Researcher: A glutamine sits in a loop just past a strand of our target, a DUF2914 domain-containing protein from Cytophagales. The binder is an antibody Fv, numbered sequentially along each chain.

Target: MTFEPTSQLLAFVLPMSFRKGDLTFSRATNARDEIHISVAPDTKPRHVVSTAQLAKGIWRVVLNWSDGRLQYHDEKEISVV

Starting design: VH: QVQLVQSGAEVKKPGSSVKVSCKASGGTNSIKPVSWVRQAPGQGLEWMGWINTSTDRTNYAQKFQGRVIITADESSNTAYMELNSLKSEDTAVYYCAKGLDNEDGYIYDLQSFTLAIWGQGTMVTVSS VL: DIVLTQTPLSLPVSLGDQASISCRSSQSLLDSNGNTNLHWYLQKPGQSPKLLIYKVSNRFSGVPDRFSGSGSGTDFTLKISRVEAEDLGVYFCSQTDVYVRITFGAGTKLELK

The two are predicted to dock like this:
């Protein structure tokens, strides 16, 4: 996952064969403030999500996805300015 | 019934600035987010930018970057658009508009930038 | 920037006609969340624009069911099943892109023959 703060974007790459994807943003100090985004299949492996509606501060970002057999996990902390 | 009420018409000289206000009244009195859109005489609609006070974020159309400043005062439910270095092509009706309310941080989609409620418009005339 | 091309630019009709307005985008409007952020507005003479349809096909509150939206990807259509006098004006399509930037089509003027 790559966070582009000046463009207000989060970018990530998934294999074309992925079946389910979920992206979760949570506050580093309060997990109850969660934002969930379903990731839909696309003709391109690169996916881009806007961070423009996130409040300024530190966010924990979790990408969970599945190819139908296994589940995969990626995690990043971002600083929204 | 939420309403957006804008400040009155203005006549400006080239090189000056204008600041248009947009007050939300009735209903929830919320300004999260608020967009500014202009329409030159006989022309289409042109988005200028938005402010989202629930996130303290602004976004400006590239054409206006460096000339437009969008601000808000939550205590008065008022948003402002300031356009600097005015030229004659800035003559237009300036609208504020807001989307559907869903800004508590648990729902993420772009529906709040669907312009559901519009102000009455403010005519700004730039002439020498 | 995403360009929205509306056709026709002028649409003369008689009252009671069906009307159809096209909006074509320079790139797909499907976002990573599976939503398509394509909207339709009507601006009557001397008035502010008003929202008609959001996210392709959803009628805004108070919009008559004679208005319908359809489309996907890059091609979108607004239909009016039976044009009434109150439907006359300029119709704009609009989109919100991944950068949360908004663009509009040039407009389609629905007018009496």
């Amino acid at each position: 996952m790559t966070f582009e703060p000046t463009s207000q974007l989060l970018a990530f790459v998934l294999p074309m064969s992925f079946r389910k994807g979920d992206l979760t943003f949570s506050r580093a100090t309060n997990a109850r403030d969660e934002i969930h985004i379903s990731v839909a299949p696309d003709t391109k492996p690169r996916h881009v999500v806007s961070t423009a509606q996130l409040a300024k501060g530190i966010w924990r970002v979790v990408l969970n996805w599945s190819d139908g057999r296994l589940q995969y996990h990626d995690e990043k902390e971002i600083s929204v300015v | 019934q939420v309403q957006l009420v804008q400040s009155g018409a203005e006549v400006k000289k080239p090189g000056s600035s204008v600041k248009v206000s947009c007050k939300a009244s009735g209903g929830t009195n919320s300004i999260k987010p608020v967009s500014w859109v202009r329409q030159a005489p006989g022309q289409g609609l042109e988005w200028m930018g938005w402010i989202n006070t629930s996130t303290d974020r602004t976004n400006y159309a590239q054409k206006f970057q460096g000339r437009v400043i969008i601000t808000a005062d939550e205590s008065s439910n008022t948003a402002y658009m300031e356009l600097n270095s005015l030229k004659s092509e800035d003559t237009a009706v300036y609208y504020c508009a807001k989307g559907l309310d869903n800004e508590d941080g648990y729902i993420y989609d772009l529906q709040s930038f669907t312009l559901a409620i519009w102000g009455q418009g403010t005519m700004v005339t730039v002439s020498s | 920037d995403i360009v929205l091309t509306q056709t026709p630019l002028s649409l003369p009709v008689s009252l009671g006609d069906q009307a159809s307005i096209s909006c074509r985008s320079s790139q797909s409007l499907l976002d990573s969340n599976g939503n398509t952020n394509l909207h339709w507005y009507l601006q009557k003479p001397g008035q502010s624009p008003k929202l008609l349809i959001y996210k392709v096909s959803n009628r805004f509150s108070g919009v008559p069911d004679r208005f319908s939206g359809s489309g996907s990807g890059t091609d979108f259509t607004l239909k009016i099943s039976r044009v009434e006098a109150e439907d006359l004006g300029v119709y704009f399509c609009s989109q919100t892109d991944v950068y949360v930037r908004i663009t509009f089509g040039a407009g389609t003027k629905l007018e009496l023959k």

Modeller: That glutamine is Q53; residues without a VH or VL label belong to the target. Every structure and binding change here is a computational prediction, not an observation.

Researcher: The first variant changes N to D at position 102 and S to D at position 112, in VH CDR3. The starting design has no reliable pose to supply their contacts. Is predicted binding improved?

Modeller: Yes, greatly, making this the incumbent. Neither aspartate steadily touches the target, so contacts don't explain the gain.

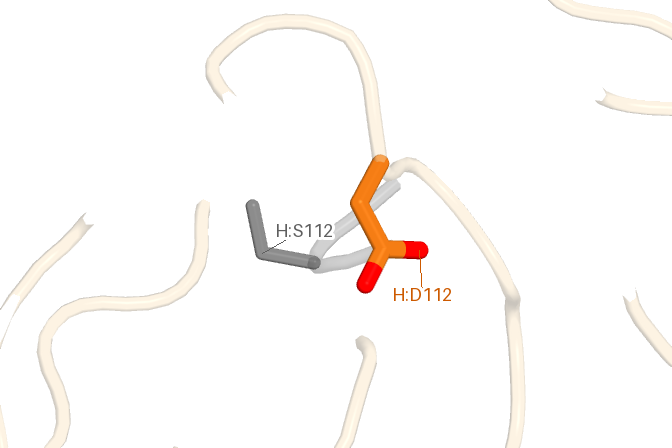
VH S to D at position 112, overlaid with no target residue nearby; close-ups show old side chains gray, new ones orange and target residues blue. Dashes in these pictures mark polar contacts in a single prediction; the text goes by what most predictions agree on, which may be fewer bonds.

Researcher: Take VH I to S at position 107 with VL Y to W at position 99. The isoleucine grazes I35 and H36; the tyrosine rests against L9. Does modelled binding increase, decrease or hold?

Modeller: It decreases sharply, and no reliable pose remains. Lost hydrophobic surface or crowding by tryptophan could be responsible.

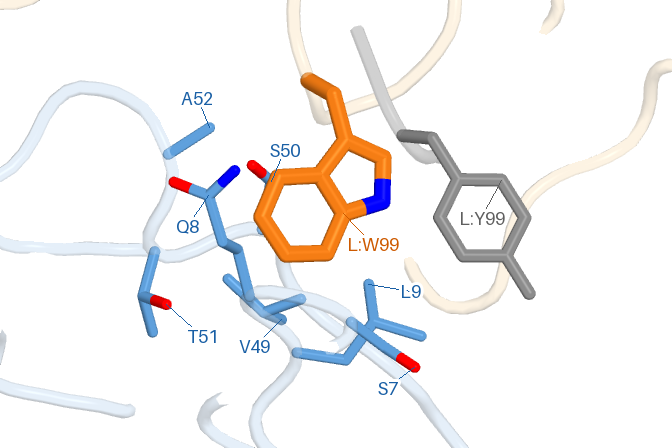
VL Y to W at position 99, overlaid near Q8 and L9.

Researcher: In VH, take R to Q at position 57 and F to L at position 113. Both lie against Q53, and the CDR2 arginine also contacts L54, hydrogen-bonding to its backbone. Is expected affinity enhanced?

Modeller: No, diminished. The pose shifts, the glutamine meets Q8 instead, and the leucine only skims Q53. Shorter side chains may hold that loop less well.

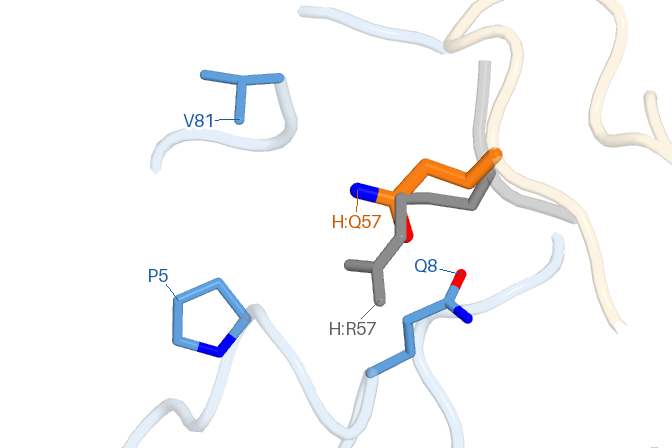
VH R to Q at position 57, overlaid near P5, Q8 and V81.

Researcher: Is predicted binding impaired by VH P to R at position 33 and G to A at position 99? The CDR1 proline brushes Q53; the glycine has no steady contact.

Modeller: Not at all; it's enhanced, and both changes join the incumbent. The arginine hydrogen-bonds to Q53, as does the VH D112 backbone. Satisfying that amide plausibly helps, though the alanine, still without steady contact, might shape CDR3.

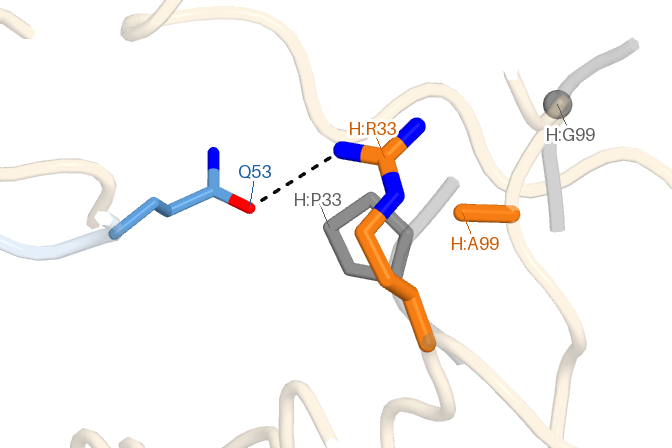
VH P to R at position 33 and G to A at position 99, with Q53.

Researcher: In VL CDR3, take V to I at position 98 and Y to L at position 99. Both touch L9, and the valine also meets V48. Is modelled binding enhanced?

Modeller: No, diminished. The isoleucine adds V49 and a backbone hydrogen bond to S50, and the leucine keeps L9. But VH R57 loses its bond to Q8, and VL S32 its bond to H47, perhaps outweighing the extra packing.

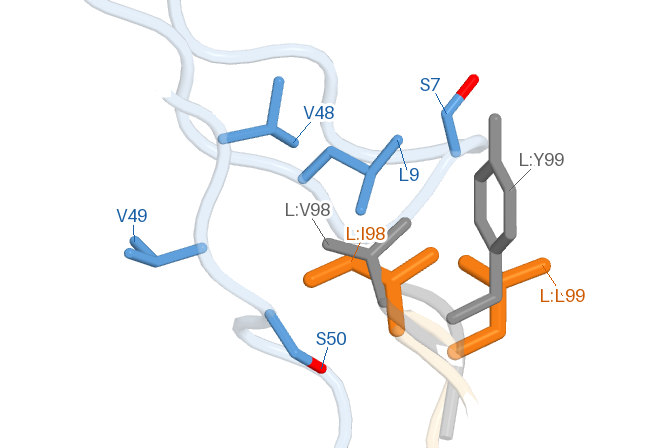
VL V to I at position 98 and Y to L at position 99, with L9, V48 and V49.

Researcher: In VL CDR1, take D to Q at position 31 and N to D at position 33. The former has no steady contact; the latter meets I37 and hydrogen-bonds to the S38 backbone. Does this raise, lower or preserve predicted binding?

Modeller: It raises it, giving a new incumbent. The glutamine makes no steady contact, and the new aspartate only brushes I37, S38 and A40. The benefit may be indirect: VH Q111 gains V49 and a hydrogen bond to the S50 backbone.

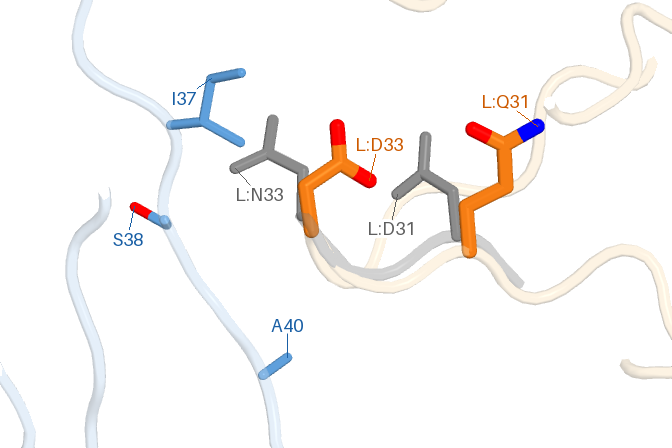
VL D to Q at position 31 and N to D at position 33, with I37, S38 and A40.

Researcher: Now VL D to N at position 33, undoing that lightly touching aspartate, and V to N at position 98, against L9 and V48. Is this a predicted improvement?

Modeller: No, a regression. VL N33 touches just as lightly, while VL N98 bonds to S50 through its backbone but loses L9, whose hydrocarbon probably suits valine better. VH Q111 loses its recent gains.

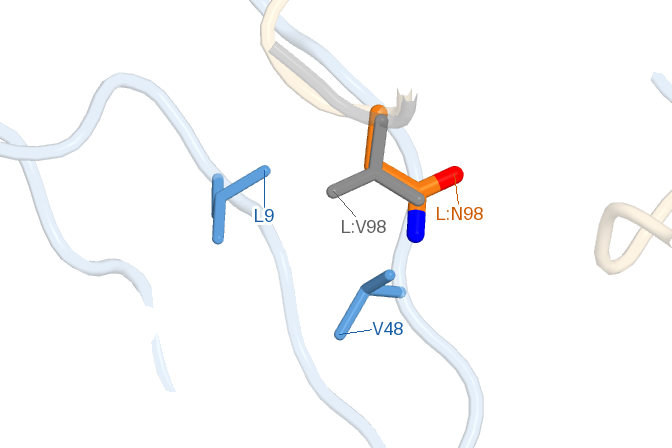
VL V to N at position 98, with L9 and V48.

Researcher: Consider VH R to L at position 57 and VL S to D at position 32. The arginine hydrogen-bonds to Q8 and the L54 backbone, the serine to H47 and the A40 and V48 backbones. How would you classify modelled binding?

Modeller: Greatly decreased, with no dependable pose. Leucine cannot supply the arginine's hydrogen bonds, though the aspartate may share the blame.

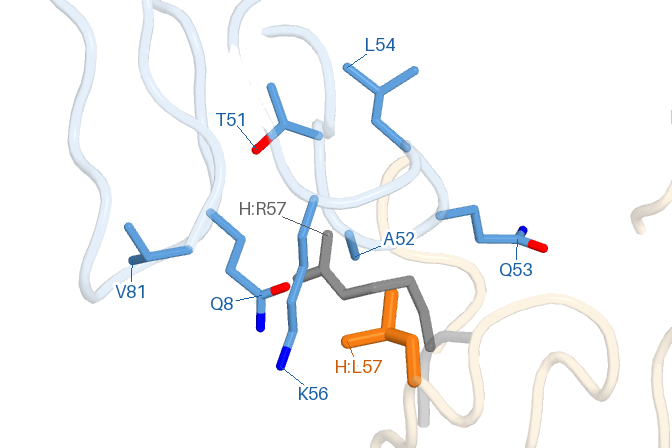
VH R to L at position 57, overlaid near Q8, Q53 and L54.

Researcher: At that same VH arginine, take R to K at position 57, plus VH Q to N at position 111, which lies along I37, V49 and S50. Is expected affinity enhanced?

Modeller: No, much diminished. Lysine keeps the Q8 and L54 hydrogen bonds but loses Q53. Asparagine, apparently too short, loses the S50 bond. Preserving charge and amide chemistry isn't enough here.

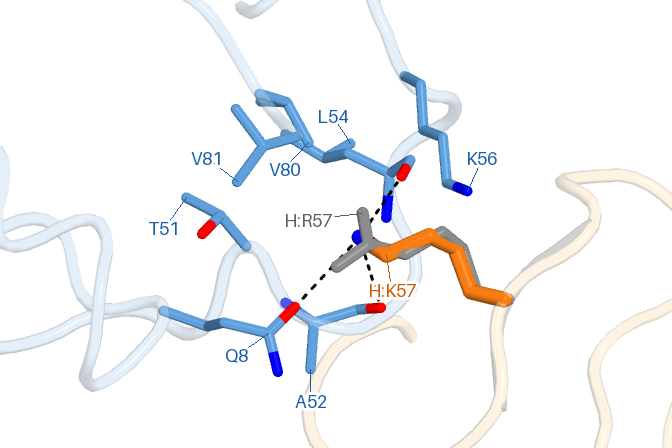
VH R to K at position 57, with Q8, A52, L54 and K56.

Researcher: Is predicted binding impaired by VL S to L at position 32 and V to A at position 98, which meet H47 and L9 respectively?

Modeller: Yes, impaired. Leucine reaches F12, I37, V39 and V49 but forfeits the H47 and V48 hydrogen bonds, while alanine only skims L9 and V48. The added hydrophobic contact seemingly cannot repay those losses.

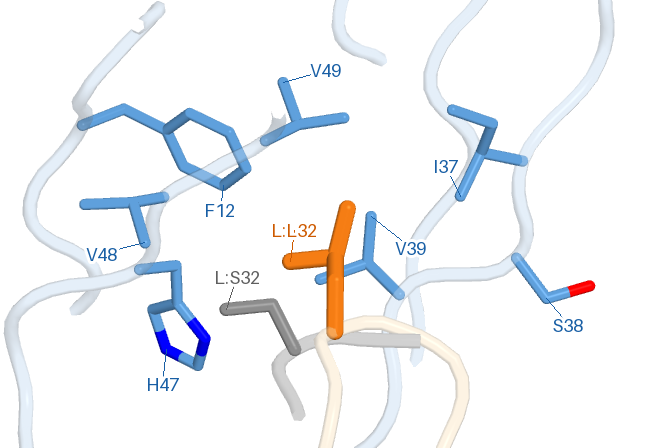
VL S to L at position 32, with F12, I37, V39 and H47.

Researcher: Take VH W to F at position 50, which covers A52 and Q53, and VL S to N at position 32, the serine bonded to H47. Is modelled binding enhanced?

Modeller: No, heavily diminished. Asparagine keeps the serine's contacts, whereas phenylalanine loses A52. That suggests the larger ring matters, without proving it.

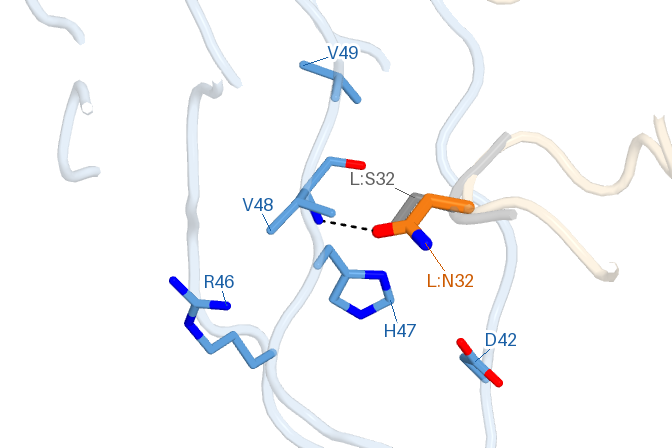
VL S to N at position 32, with D42, H47 and V48.

Researcher: What about VH Q to T at position 111, bonded to S50, and VL V to T at position 100, which grazes S50, A52 and Q53? Does expected binding rise, fall or hold?

Modeller: It falls steeply. Both threonines make only glancing contact, and the VH D112 bond to Q53 disappears. Glutamine's reach again seems important.

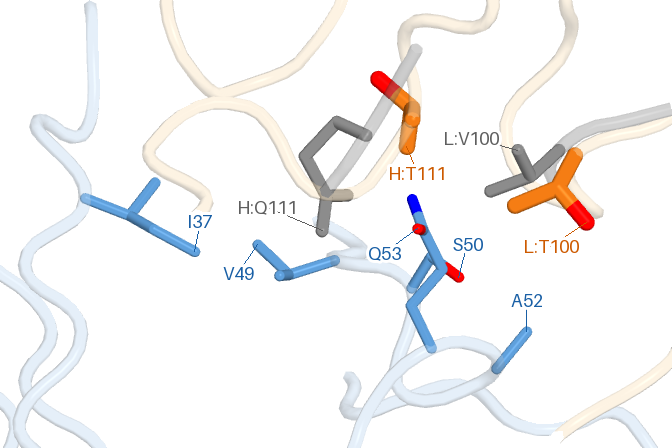
VH Q to T at position 111 and VL V to T at position 100, with V49, S50 and Q53.

Researcher: Take VH R to N at position 33, bonded to Q53, and VL D to K at position 33, brushing I37, S38 and A40. Is that a predicted improvement?

Modeller: No, a severe regression, without a trustworthy pose. Asparagine may fall short of Q53, or the charge reversal may disturb VL CDR1.

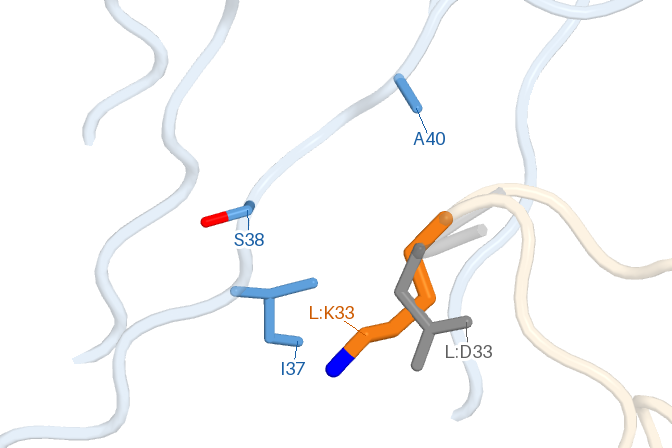
VL D to K at position 33, with I37, S38 and A40.

Researcher: In VH, take R to Y at position 33 and L to G at position 110. Both hydrogen-bond to Q53, the leucine through its backbone while also lying against it. Is modelled binding increased, decreased or unchanged?

Modeller: Greatly decreased, with no convincing pose. Tyrosine may not reproduce the arginine's bond, and glycine removes packing and could loosen CDR3.

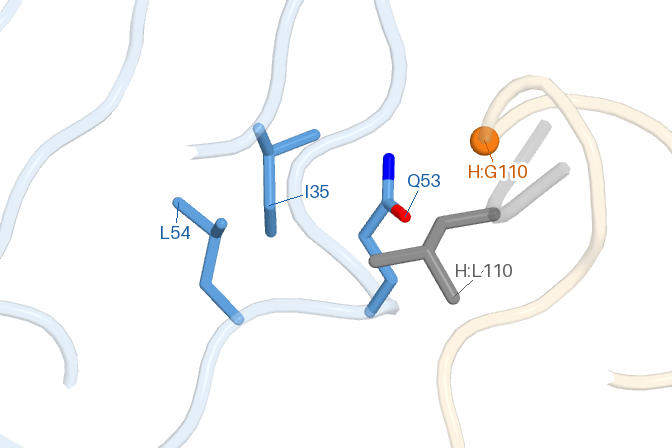
VH L to G at position 110, with I35, Q53 and L54.

Researcher: Take VH F to L at position 113, now only skimming Q53, and VL D to N at position 33, light against I37, S38 and A40. Is expected affinity enhanced?

Modeller: No, diminished. Their own contacts hardly change, but VH Q111 loses V49 and its S50 bond, suggesting an indirect effect.

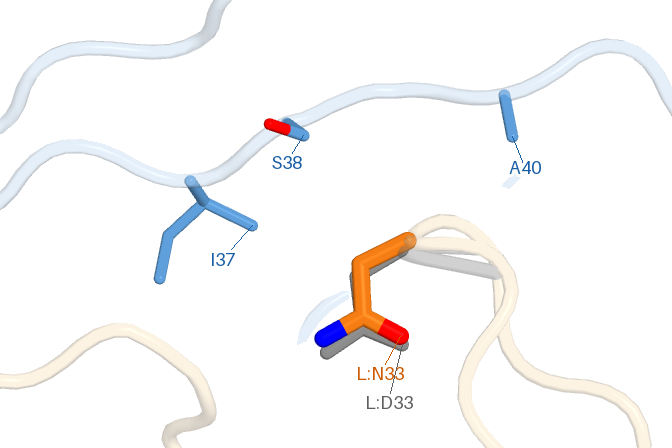
VL D to N at position 33, with I37, S38 and A40.

Researcher: Is predicted binding impaired by VH T to S at position 55 and R to S at position 57? The threonine spans Q53 to A55, bonding to the Q53 backbone; the arginine bridges Q8 and L54.

Modeller: Yes, impaired. Those hydrogen bonds vanish, although VH S57 finds the A52 backbone. Serines probably cover this loop too sparsely.

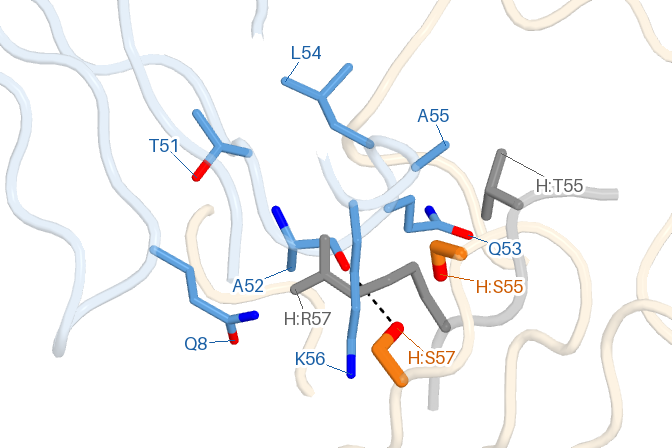
VH T to S at position 55 and R to S at position 57, with Q8 and A52 through K56.

Researcher: In VL, take L to F at position 30 and D to E at position 33, which graze D42 and the I37 region respectively. Is modelled binding enhanced?

Modeller: No, diminished. They settle more firmly against D42 and I37, but VH Q111 again loses V49 and its S50 bond, which may cost more.

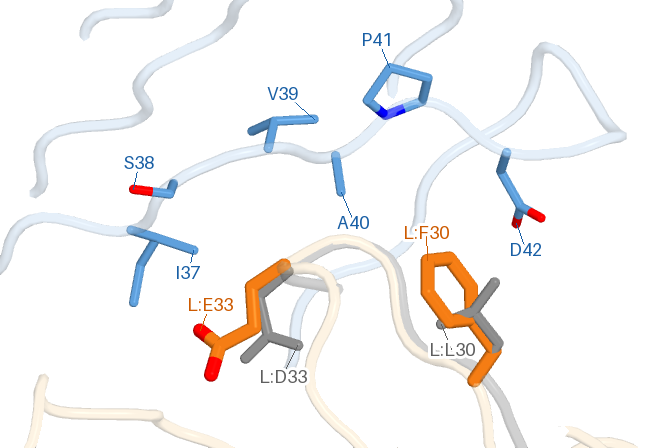
VL L to F at position 30 and D to E at position 33, with I37 and D42.

Researcher: Take VL S to D at position 32, bonded to H47, and VL Y to L at position 99, against L9. Is predicted binding raised, lowered or preserved?

Modeller: Lowered substantially. Leucine keeps L9, but aspartate loses the H47 bond and sits near D42, where like charges probably repel. VH R57 also loses its Q8 bond.

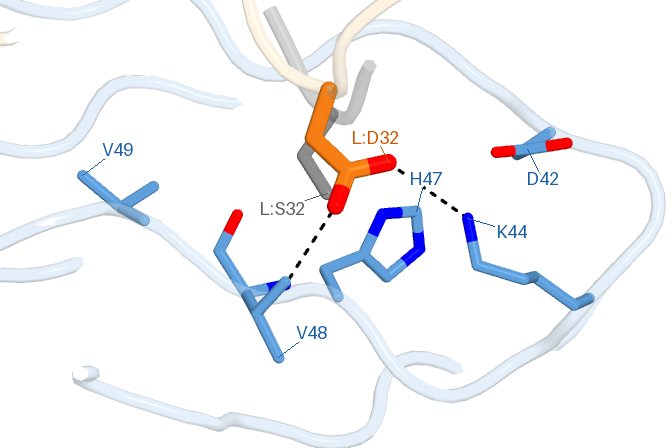
VL S to D at position 32, with D42 and H47.

Researcher: Which design comes out best, and what does this target want?

Modeller: The sixth variant, predicted to bind far better than the start, with a confidently modelled interface. It carries VH R33, A99, D102 and D112, and VL Q31 and D33.

Final design: VH: QVQLVQSGAEVKKPGSSVKVSCKASGGTNSIKRVSWVRQAPGQGLEWMGWINTSTDRTNYAQKFQGRVIITADESSNTAYMELNSLKSEDTAVYYCAKALDDEDGYIYDLQDFTLAIWGQGTMVTVSS VL: DIVLTQTPLSLPVSLGDQASISCRSSQSLLQSDGNTNLHWYLQKPGQSPKLLIYKVSNRFSGVPDRFSGSGSGTDFTLKISRVEAEDLGVYFCSQTDVYVRITFGAGTKLELK

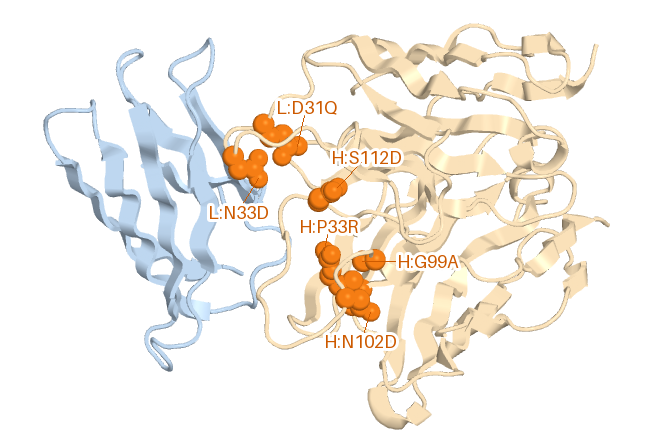
The final complex, target pale blue and binder pale orange, with changed side chains as orange spheres.

Modeller: Changes come in pairs, so individual credit is inferred. The predictions favor surrounding Q53 with hydrogen bonds from VH R33, N52 and T55 and the VH L110 and D112 backbones, beside the broad ring of VH W50. They favor long polar side chains: VH R57 bridging Q8 and L54, and VH Q111 reaching S50. In VL, they favor a small, neutral hydrogen-bonding residue at 32 for H47, aspartate at 33, and valine and tyrosine at 98 and 99 against L9. They disfavor shortening the long side chains, placing negative charge beside D42, and adding packing at the expense of hydrogen bonds.